# Side Chains at the Surface of a Mycobacterial OpcA/G6PD Domain

The target is an OpcA/G6PD domain-containing protein from *Mycobacterium*; the sequence used may be a single domain of it.

Target sequence: LAAIKSRLPGYTAGDTDLAWARITYWRALLTSAVDLTPHEPIESALVSGLGTEPALDVLAGWLASRIDGPVRRAVGELKIELVRKSETIVLSRPQEGRTATLSRTARPDALLPLARRETGECLAEDLRRLDPDEIYQSALEGIEKVQYV

Starting minibinder sequence: GRFYRDHIMIEDGYIIIFLFYEDDDGIEYALPAYMEVDDYDEDIRERAKELIEEFKEAAREIIEEGKKNGKSAEEIAEEFAEEVEKIVERFR

The predicted pose of the binder on its target:
């Protein structure tokens, strides 16, 4: 929590729980997409989006705690890239729409509905981990490894 | 269309489900669903199977009817997201 506040001026204490809940869809989707193809290590990752969005910093930290390669955090359109030897997996939202795209080298793009803050917050709050301190702590600690660009 | 993958992850007290569906036009959908579960419930597998089937039935109906009614793929995906919220609320 303190590490997040030091990297994200203006971040409030309550934002961490909301950030973790909002990225649960993205963590689950990325994990699922990685499992659809032959196992290969993730060599690098990029998390791009609003610079003031703490959810993206927590997501990048989580990735940094899980892979040995570099994880970059950038400002730009909402996009997560996972690079492995034989493919690149991209989760992106091209605009402010409610639908994102999951791209995988060997398959057609898939449409992913994204939860709205109002409606999706109920699902996200239901999925907020009551006892996930270990994984959540690893994600927060992983932020120190993220390469901000 | 057909479901070509259902991926289930269990996180402490929650089931996270992704349904991967390909419609007859080759459009793919990655449809997320989440529900809270009790870790020690001996019926958890049967309830999870019923819930997954409810999500699949809802997804197929929404996708097929939406295409018949001229809805875009984006509108269809958003409608499923709203239906998932209703289904989860009923199972609490």
């Amino acid at each position: 929590l303190a590490a997040i506040k030091s990297r994200l001026p203006g971040y409030t204490a309550g934002d961490t729980d909301l950030a973790w809940a909002r990225i649960t869809y993205w963590r689950a989707l990325l994990t699922s997409a990685v499992d659809l193809t032959p196992h290969e290590p993730i060599e690098s990752a990029l998390v791009s989006g609003l610079g003031t969005e703490p959810a993206l910093d927590v997501l990048a930290g989580w990735l940094a705690s899980r892979i040995d390669g570099p994880v970059r955090r950038a400002v730009g359109e909402l996009k997560i890239e996972l690079v492995r030897k034989s493919e690149t997996i991209v989760l992106s939202r091209p605009q402010e729409g409610r639908t994102a795209t999951l791209s995988r080298t060997a398959r057609p793009d898939a449409l992913l509905p994204l939860a709205r803050r109002e409606t999706g917050e109920c699902l996200a709050e239901d999925l907020r981990r009551l006892d996930p301190d270990e994984i959540y702590q690893s994600a927060l600690e992983g932020i120190e490894k993220v390469q901000y660009v | 269309g057909r479901f070509y993958r259902d991926h289930i992850m269990i996180e402490d007290g929650y089931i996270i489900i992704f349904l991967f569906y390909e419609d007859d036009d080759g459009i793919e959908y990655a449809l997320p669903a989440y529900m809270e579960v009790d870790d020690y419930d001996e019926d958890i597998r049967e309830r999870a199977k019923e819930l997954i089937e409810e999500f699949k039935e809802a997804a197929r109906e929404i996708i097929e009817e939406g295409k018949k009614n001229g809805k875009s793929a984006e509108e269809i995906a958003e409608e499923f997201a709203e239906e998932v919220e209703k289904i989860v609320e009923r199972f609490r």

The structures and binding effects described here are all computed predictions; none of them was measured.

## The first and third strands, facing Arg27 and Tyr25

The first mutant carried Glu11Gln/Tyr34Asp, and its affinity was predicted to slip relative to the starting design, which served as the first baseline. In that baseline, Glu11 on the binder's first strand formed a salt bridge with the target's Arg27, while Tyr34 on the third strand packed against the target's Tyr25. The mutant's own pose could not be modelled reliably, so its new contacts are unknown. A likely factor is that neutral glutamine cannot form a salt bridge with Arg27. The baseline stayed as it was.

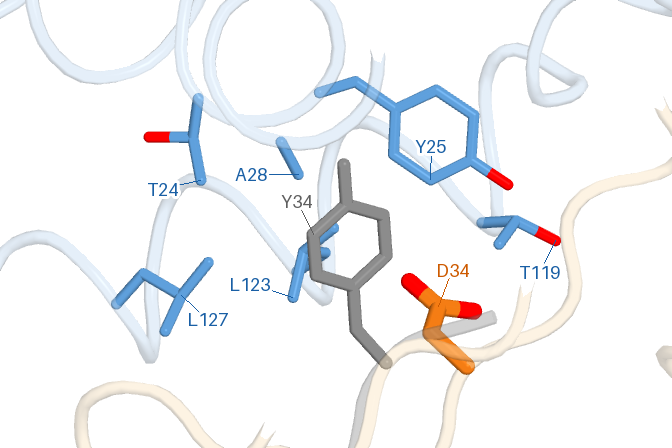
Tyr34Asp, with the old side chain in gray, the new one in orange and target residues including Tyr25, Ala28 and Leu127 in blue. Dashes in these pictures mark polar contacts in a single prediction; the text goes by what most predictions agree on, which may be fewer bonds.

Next came Pro32Lys/Met35Val. With both in place, the target was predicted to be engaged worse than by the baseline. Pro32, on the third strand, had rested against the target's Tyr25, Leu112 and Pro113, a largely nonpolar surface. Met35 had no lasting contact with the target. The mutant again lacked a dependable pose, but a charged lysine probably suits that nonpolar surface less well than proline does. The starting design remained the baseline.

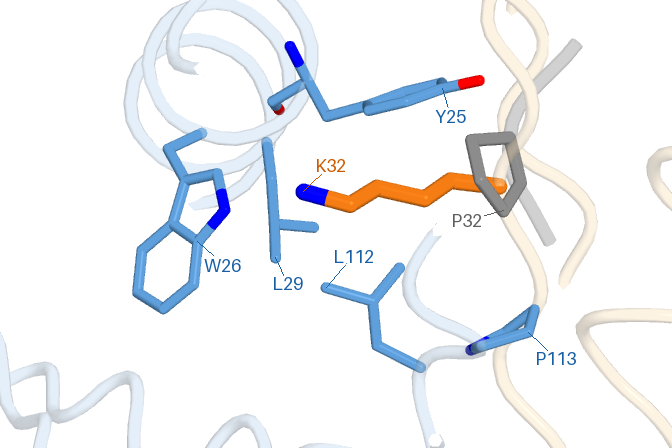
Pro32Lys, laid onto the earlier design's pose, near target residues Tyr25, Leu29, Leu112 and Pro113.

The third mutant combined Met9Leu on the first strand with Glu78Arg on the second helix. It seemed to bind less strongly than the baseline, according to the prediction. Met9 had packed against the target's Ala28 and Thr31, and Glu78 had lain against its Arg98. No trustworthy pose emerged for the mutant. One plausible problem is charge: arginine at position 78 would bring a second positive group towards Arg98. Neither substitution was kept.

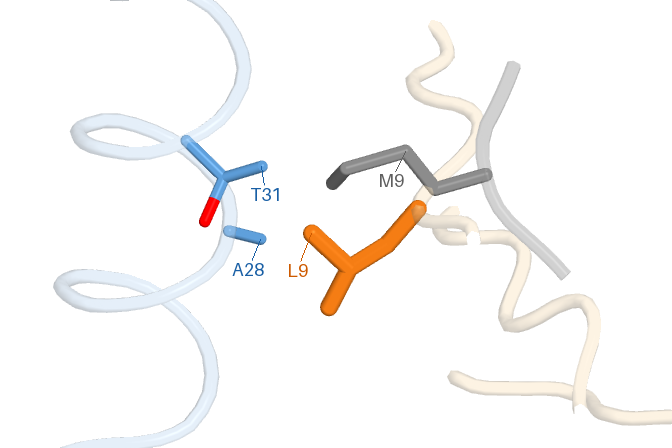
Met9Leu beside target residues Ala28 and Thr31.

## The polar patch at Ser32 and Asp35

The His7Thr/Ala77Tyr/Glu85Trp mutant was predicted to be probably a weaker binder than the baseline. His7, on the first strand, had hydrogen-bonded to the target's Ser32 and Asp35 and packed on Ser32. On the second helix, Ala77 had touched Pro113, while Glu85 had made no steady contact. The model could not settle the mutant's placement. Threonine is smaller than histidine and may not have held both polar partners, though the other two changes could also have contributed. The baseline did not move.

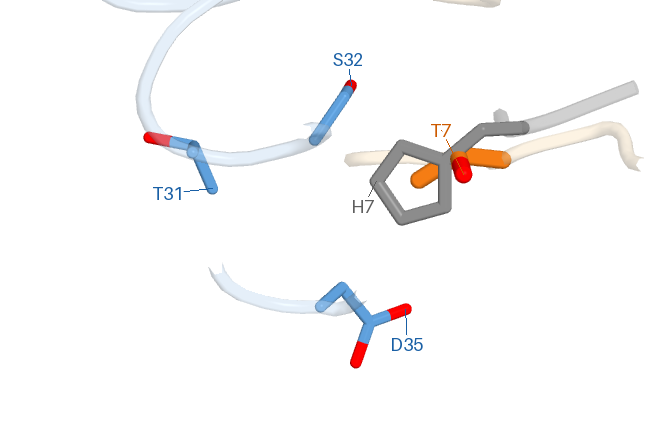
His7Thr near target residues Thr31, Ser32 and Asp35.

Position 7 changed again in Tyr4Glu/His7Asn/Ala73Ile. For this mutant, we'd expect binding to be weaker than the baseline's. The same His7 contacts with Ser32 and Asp35 were at stake. Tyr4 had only grazed the target's Arg104, and Ala73 had only brushed its Leu111. Asparagine is polar but smaller than histidine, so it too may have failed to keep both partners. Without a reliable pose for the mutant, that remains a guess, and the starting design was carried forward.

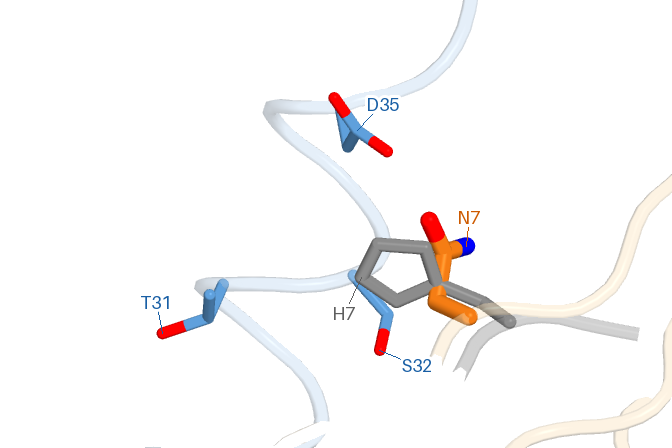
His7Asn near target residues Thr31, Ser32 and Asp35.

## The second strand, beside Glu125 and Asp126

Where Tyr14Ser/Val88Arg was made, the binder's affinity was predicted to slip. Tyr14, on the second strand, had used its side chain to hydrogen-bond to the backbone of the target's Asp126, and it also packed on Asp126 and Leu127. Val88, far along the second helix, had no steady target contact. Serine is much smaller than tyrosine, so much of that packing was probably lost, although the mutant's pose was too uncertain to show it. The baseline was unchanged.

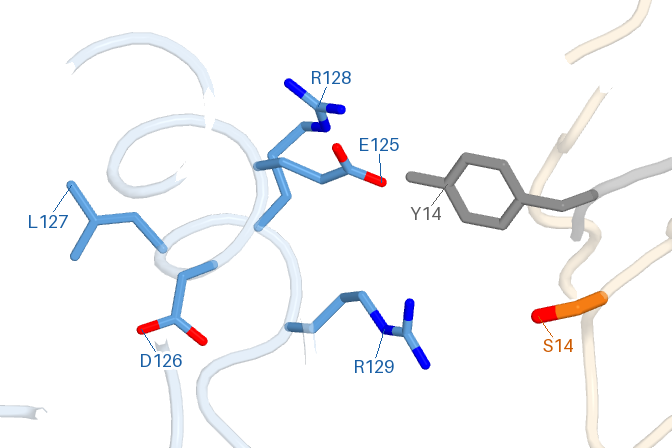
Tyr14Ser near target residues Glu125, Asp126, Leu127 and Arg128.

With Arg5Met/His7Phe/Tyr14Phe in place, the target was predicted to be engaged worse than by the baseline. Arg5 had packed on the target's Leu36, His7 had bonded to Ser32 and Asp35, and Tyr14 had bonded to the Asp126 backbone. Phenylalanine has no polar group on its side chain, so neither His7Phe nor Tyr14Phe could preserve those hydrogen bonds. That may explain the result, but the pose was unresolved and the three effects cannot be separated. The starting design still stood.

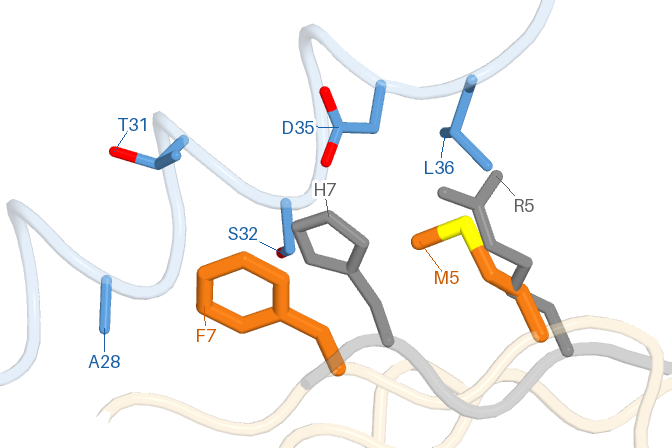
His7Phe and Arg5Met near target residues Ala28, Thr31, Ser32, Asp35 and Leu36.

The next mutant, Arg5Glu/Tyr14Arg, seemed to bind the target far more strongly than the baseline, as predicted. Glu5 gained a hydrogen bond to the target's Thr37. Arg14 gave up tyrosine's contacts with Asp126 and Leu127, but packed on Thr24 and formed a salt bridge with Glu125, despite sitting near the like-charged Arg27. Elsewhere, Glu11 now paired with Arg66, Phe20 packed on Leu102 and Pro32 reached Leu29, while His7 lost its contacts with Ser32. The new salt bridge at position 14 is a reasonable part of the explanation, but the two substitutions were not tested apart. This mutant became the new baseline.

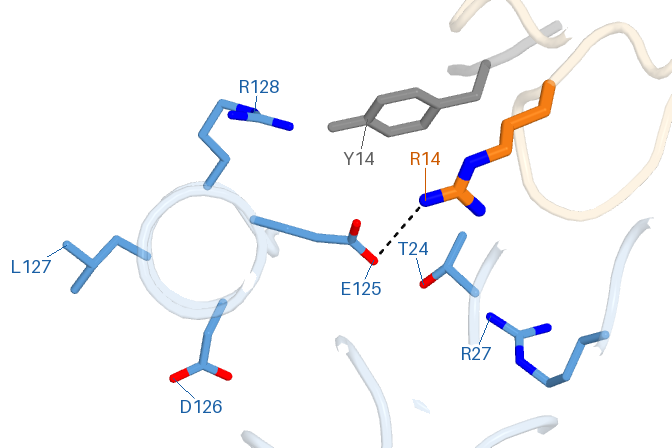
Tyr14Arg near target residues Thr24, Arg27, Glu125 and Asp126.

## The edge strand at Arg107 to Leu111, and nearby Arg98

Carrying Glu5Asp/Glu28Gln/Tyr29Phe, the binder was predicted to be probably weaker than the new baseline. Glu28, on the third strand, had formed a salt bridge with the target's Arg107. Gln28 lost it, while keeping its packing on Pro108 and Ala110 and its backbone hydrogen bond with Leu111. Asp5 no longer bonded to Thr37, and Phe29 touched the target as lightly as Tyr29 had. His7 regained contact with Ser32 and Asp35, but Glu11 lost its salt bridge with Arg66. Fewer charge pairs with the target's arginines may account for the drop. The baseline was retained.

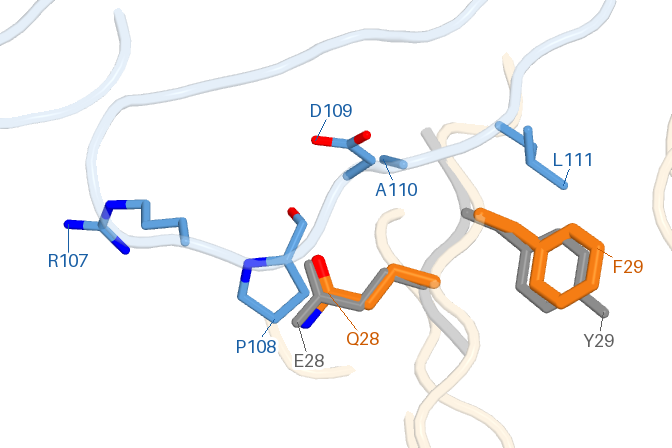
Glu28Gln and Tyr29Phe near target residues Arg107, Pro108, Ala110 and Leu111.

For the Glu11Arg/Glu78Pro mutant, we'd expect binding to be weaker than the baseline's. Glu11 had paired with the target's Arg66, and Glu78 with its Arg98. Arg11 packed on Thr31 instead, and Pro78 still packed on Arg98 but without a salt bridge. The binder's Asp12 also lost its pairing with Arg27. Arg14 gained a salt bridge with Asp131, which evidently did not compensate in the prediction. Removing two acidic side chains that faced arginines is the likeliest problem. Neither change was carried forward.

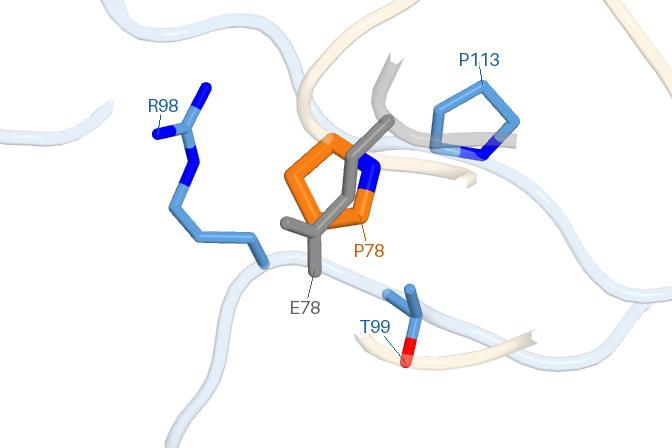
Glu78Pro near target residues Arg98, Thr99 and Pro113.

## The nonpolar surface at Leu111 to Pro113

Where Phe18Leu/Ala77Val was made, the binder's affinity was predicted to climb. On the second strand, Phe18 had packed on the target's Leu29, Ser32 and Leu112; Leu18 made only light contact with the first two. On the second helix, Ala77 had merely skimmed Thr99 and Pro113, whereas Val77 packed on both and on Leu111 and Leu112. The larger nonpolar side chain at position 77 probably helped, although the pair was tested together. Both substitutions entered the baseline.

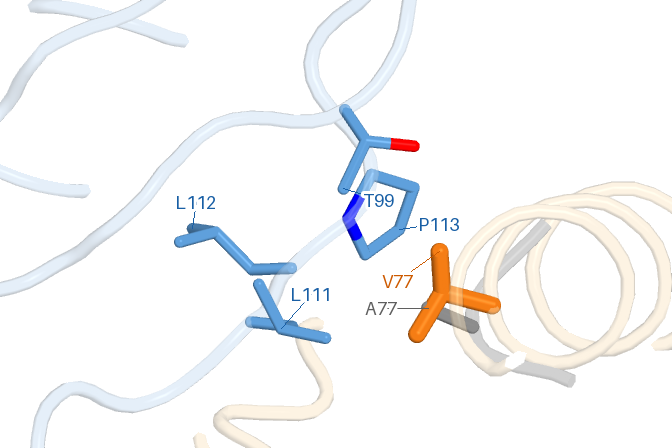
Ala77Val near target residues Thr99, Leu111, Leu112 and Pro113.

With Tyr4Arg/Tyr29Asn/Glu78Leu in place, the target was predicted to be engaged far worse than by the baseline. Arg4 sat close to the like-charged Arg107 of the target. Leu78 packed on Arg98 and Thr99 but lost glutamate's salt bridge with Arg98. Asn29 kept only the slight contacts tyrosine had made. Glu28 lost its backbone hydrogen bond with Leu111, and Asp12 lost its packing on Ile135. Less favorable charge around the target's arginines may be part of the cause. The baseline stayed put.

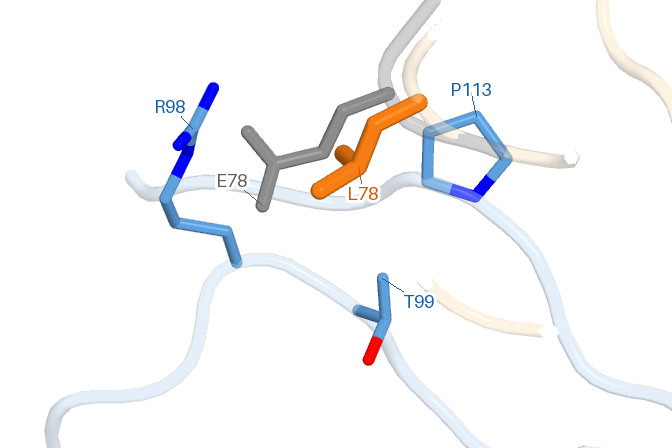
Glu78Leu near target residues Arg98, Thr99 and Pro113.

The Glu5Ile/Tyr29Phe/Val77Ser mutant seemed, by prediction, to bind far less strongly than the baseline. Val77 had covered Thr99, Leu111, Leu112 and Pro113, while Glu5 and Tyr29 had made only light contacts. Serine is smaller and more polar than valine, so it probably suited this nonpolar surface poorly. The mutant had no dependable pose to confirm that, and all three substitutions were dropped.

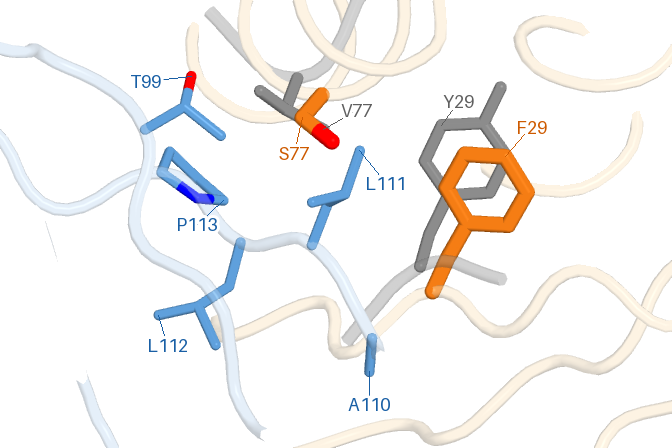
Val77Ser and Tyr29Phe near target residues Thr99, Ala110, Leu111, Leu112 and Pro113.

Carrying His7Leu/Val77Ala, the binder was predicted to be probably weaker than the baseline. Returning position 77 to alanine left packing on Pro113 alone, without valine's contacts on Thr99, Leu111 and Leu112. Leu7 packed on Ser32 rather than Leu36, and Met9 lost its contact with Asp35. The smaller side chain at 77 plausibly cost some binding, but the change at position 7 prevents a clean verdict. Valine and histidine remained in the baseline.

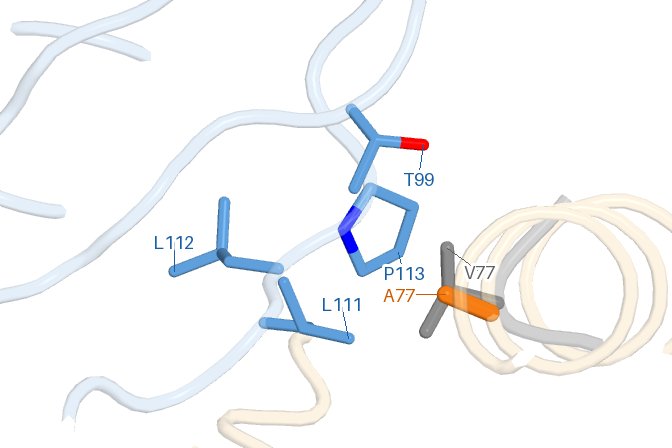
Val77Ala near target residues Thr99, Leu111, Leu112 and Pro113.

For the Leu18Phe/Glu36Gln/Ala81Phe mutant, we'd expect binding to be far weaker than the baseline's. Yet Phe18 recovered packing on Leu29, Ser32 and Leu112, and Phe81 added Tyr25 to alanine's contact with Pro113. Gln36 removed a negative charge near the target's Glu125. Met9 did lose contact with Asp35, but the contacts as a whole do not explain so large a fall. The baseline was left intact.

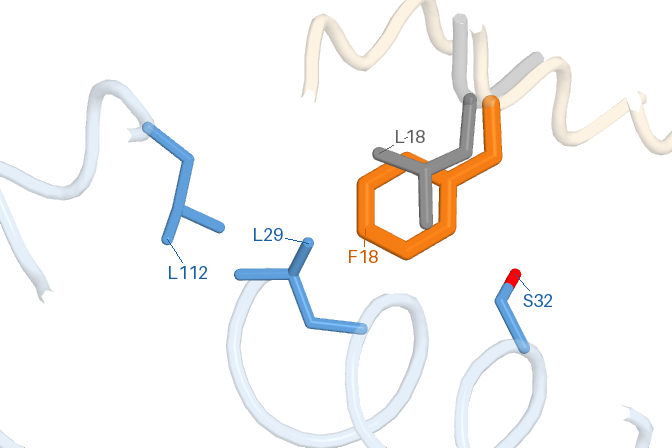
Leu18Phe near target residues Leu29, Ser32 and Leu112.

## The arginine pair, Arg27 and Arg66

The last mutant was Asp12Glu/Glu28Val/Tyr34Phe, and its affinity was predicted to climb above the baseline's. Asp12, in a loop, had paired with the target's Arg27 and packed on Ile135. Glu12 kept both contacts and added a salt bridge with Arg66 and a hydrogen bond to Trp62. Val28 preserved the packing on Pro108 and Ala110 and the backbone bond with Leu111. Phe34 still packed on Tyr25 and Ala28, and now on Leu29 too. Glutamate's longer side chain may have helped it reach both arginines, though the three substitutions were not separated.

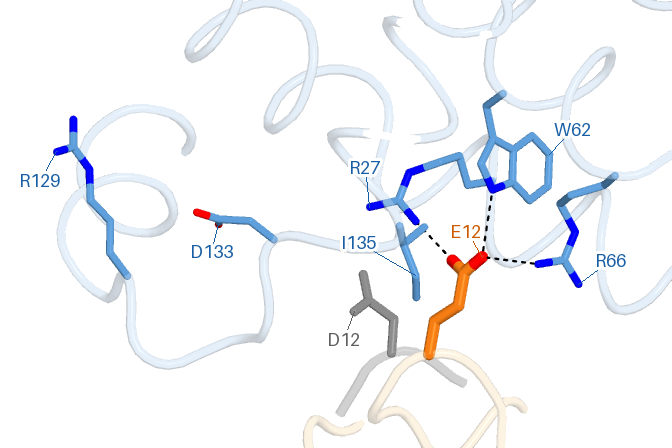
Asp12Glu near target residues Arg27, Trp62, Arg66 and Ile135.

This mutant is the overall best design, predicted to bind far more strongly than the starting one. It carries Arg5Glu, Asp12Glu, Tyr14Arg, Phe18Leu, Glu28Val, Tyr34Phe and Ala77Val.

Final binder sequence: GRFYEDHIMIEEGRIIILLFYEDDDGIVYALPAFMEVDDYDEDIRERAKELIEEFKEAAREIIEEGKKNGKSAEEIVEEFAEEVEKIVERFR

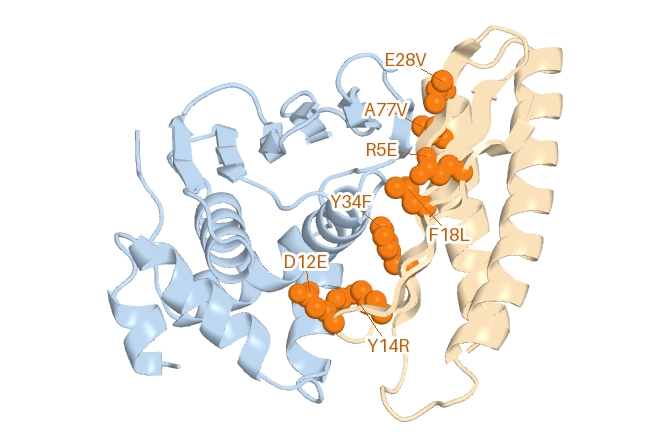
The whole final complex, with the target in pale blue, the binder in pale orange and the side chains that differ from the start as orange spheres.

## What this target wants from a binder

The predictions favor acidic side chains facing the target's arginines: Glu11 and Glu12 near Arg27 and Arg66, and Glu78 against Arg98. Every replacement tried at 11 or 78 accompanied a weaker prediction, always alongside other changes. Position 14 favors arginine, which can pair with Glu125; serine and phenylalanine there both appeared in weaker mutants.

Position 77 favors a mid-sized nonpolar side chain against Leu111, Leu112 and Pro113. Valine fared best, while tyrosine, serine and a return to alanine all came with losses. Nearby, proline at 32 and an aromatic residue at 34 suit the surface around Tyr25 and Leu29, whereas lysine at 32 and aspartate at 34 belonged to weaker mutants. Histidine at 7 looks worth keeping near Ser32 and Asp35, since threonine, asparagine, phenylalanine and leucine all accompanied declines.

Some lessons are less certain. Leu18, Val28 and Glu5 belong to the best design, but no trial isolated their effects. The safest course, by these predictions, is to avoid adding positive charge beside Arg98 or Arg107, removing acids that face arginines, or placing small or polar side chains against the Leu111 to Pro113 surface. More contact alone is not a reliable guide, as the added phenylalanines at 18 and 81 showed.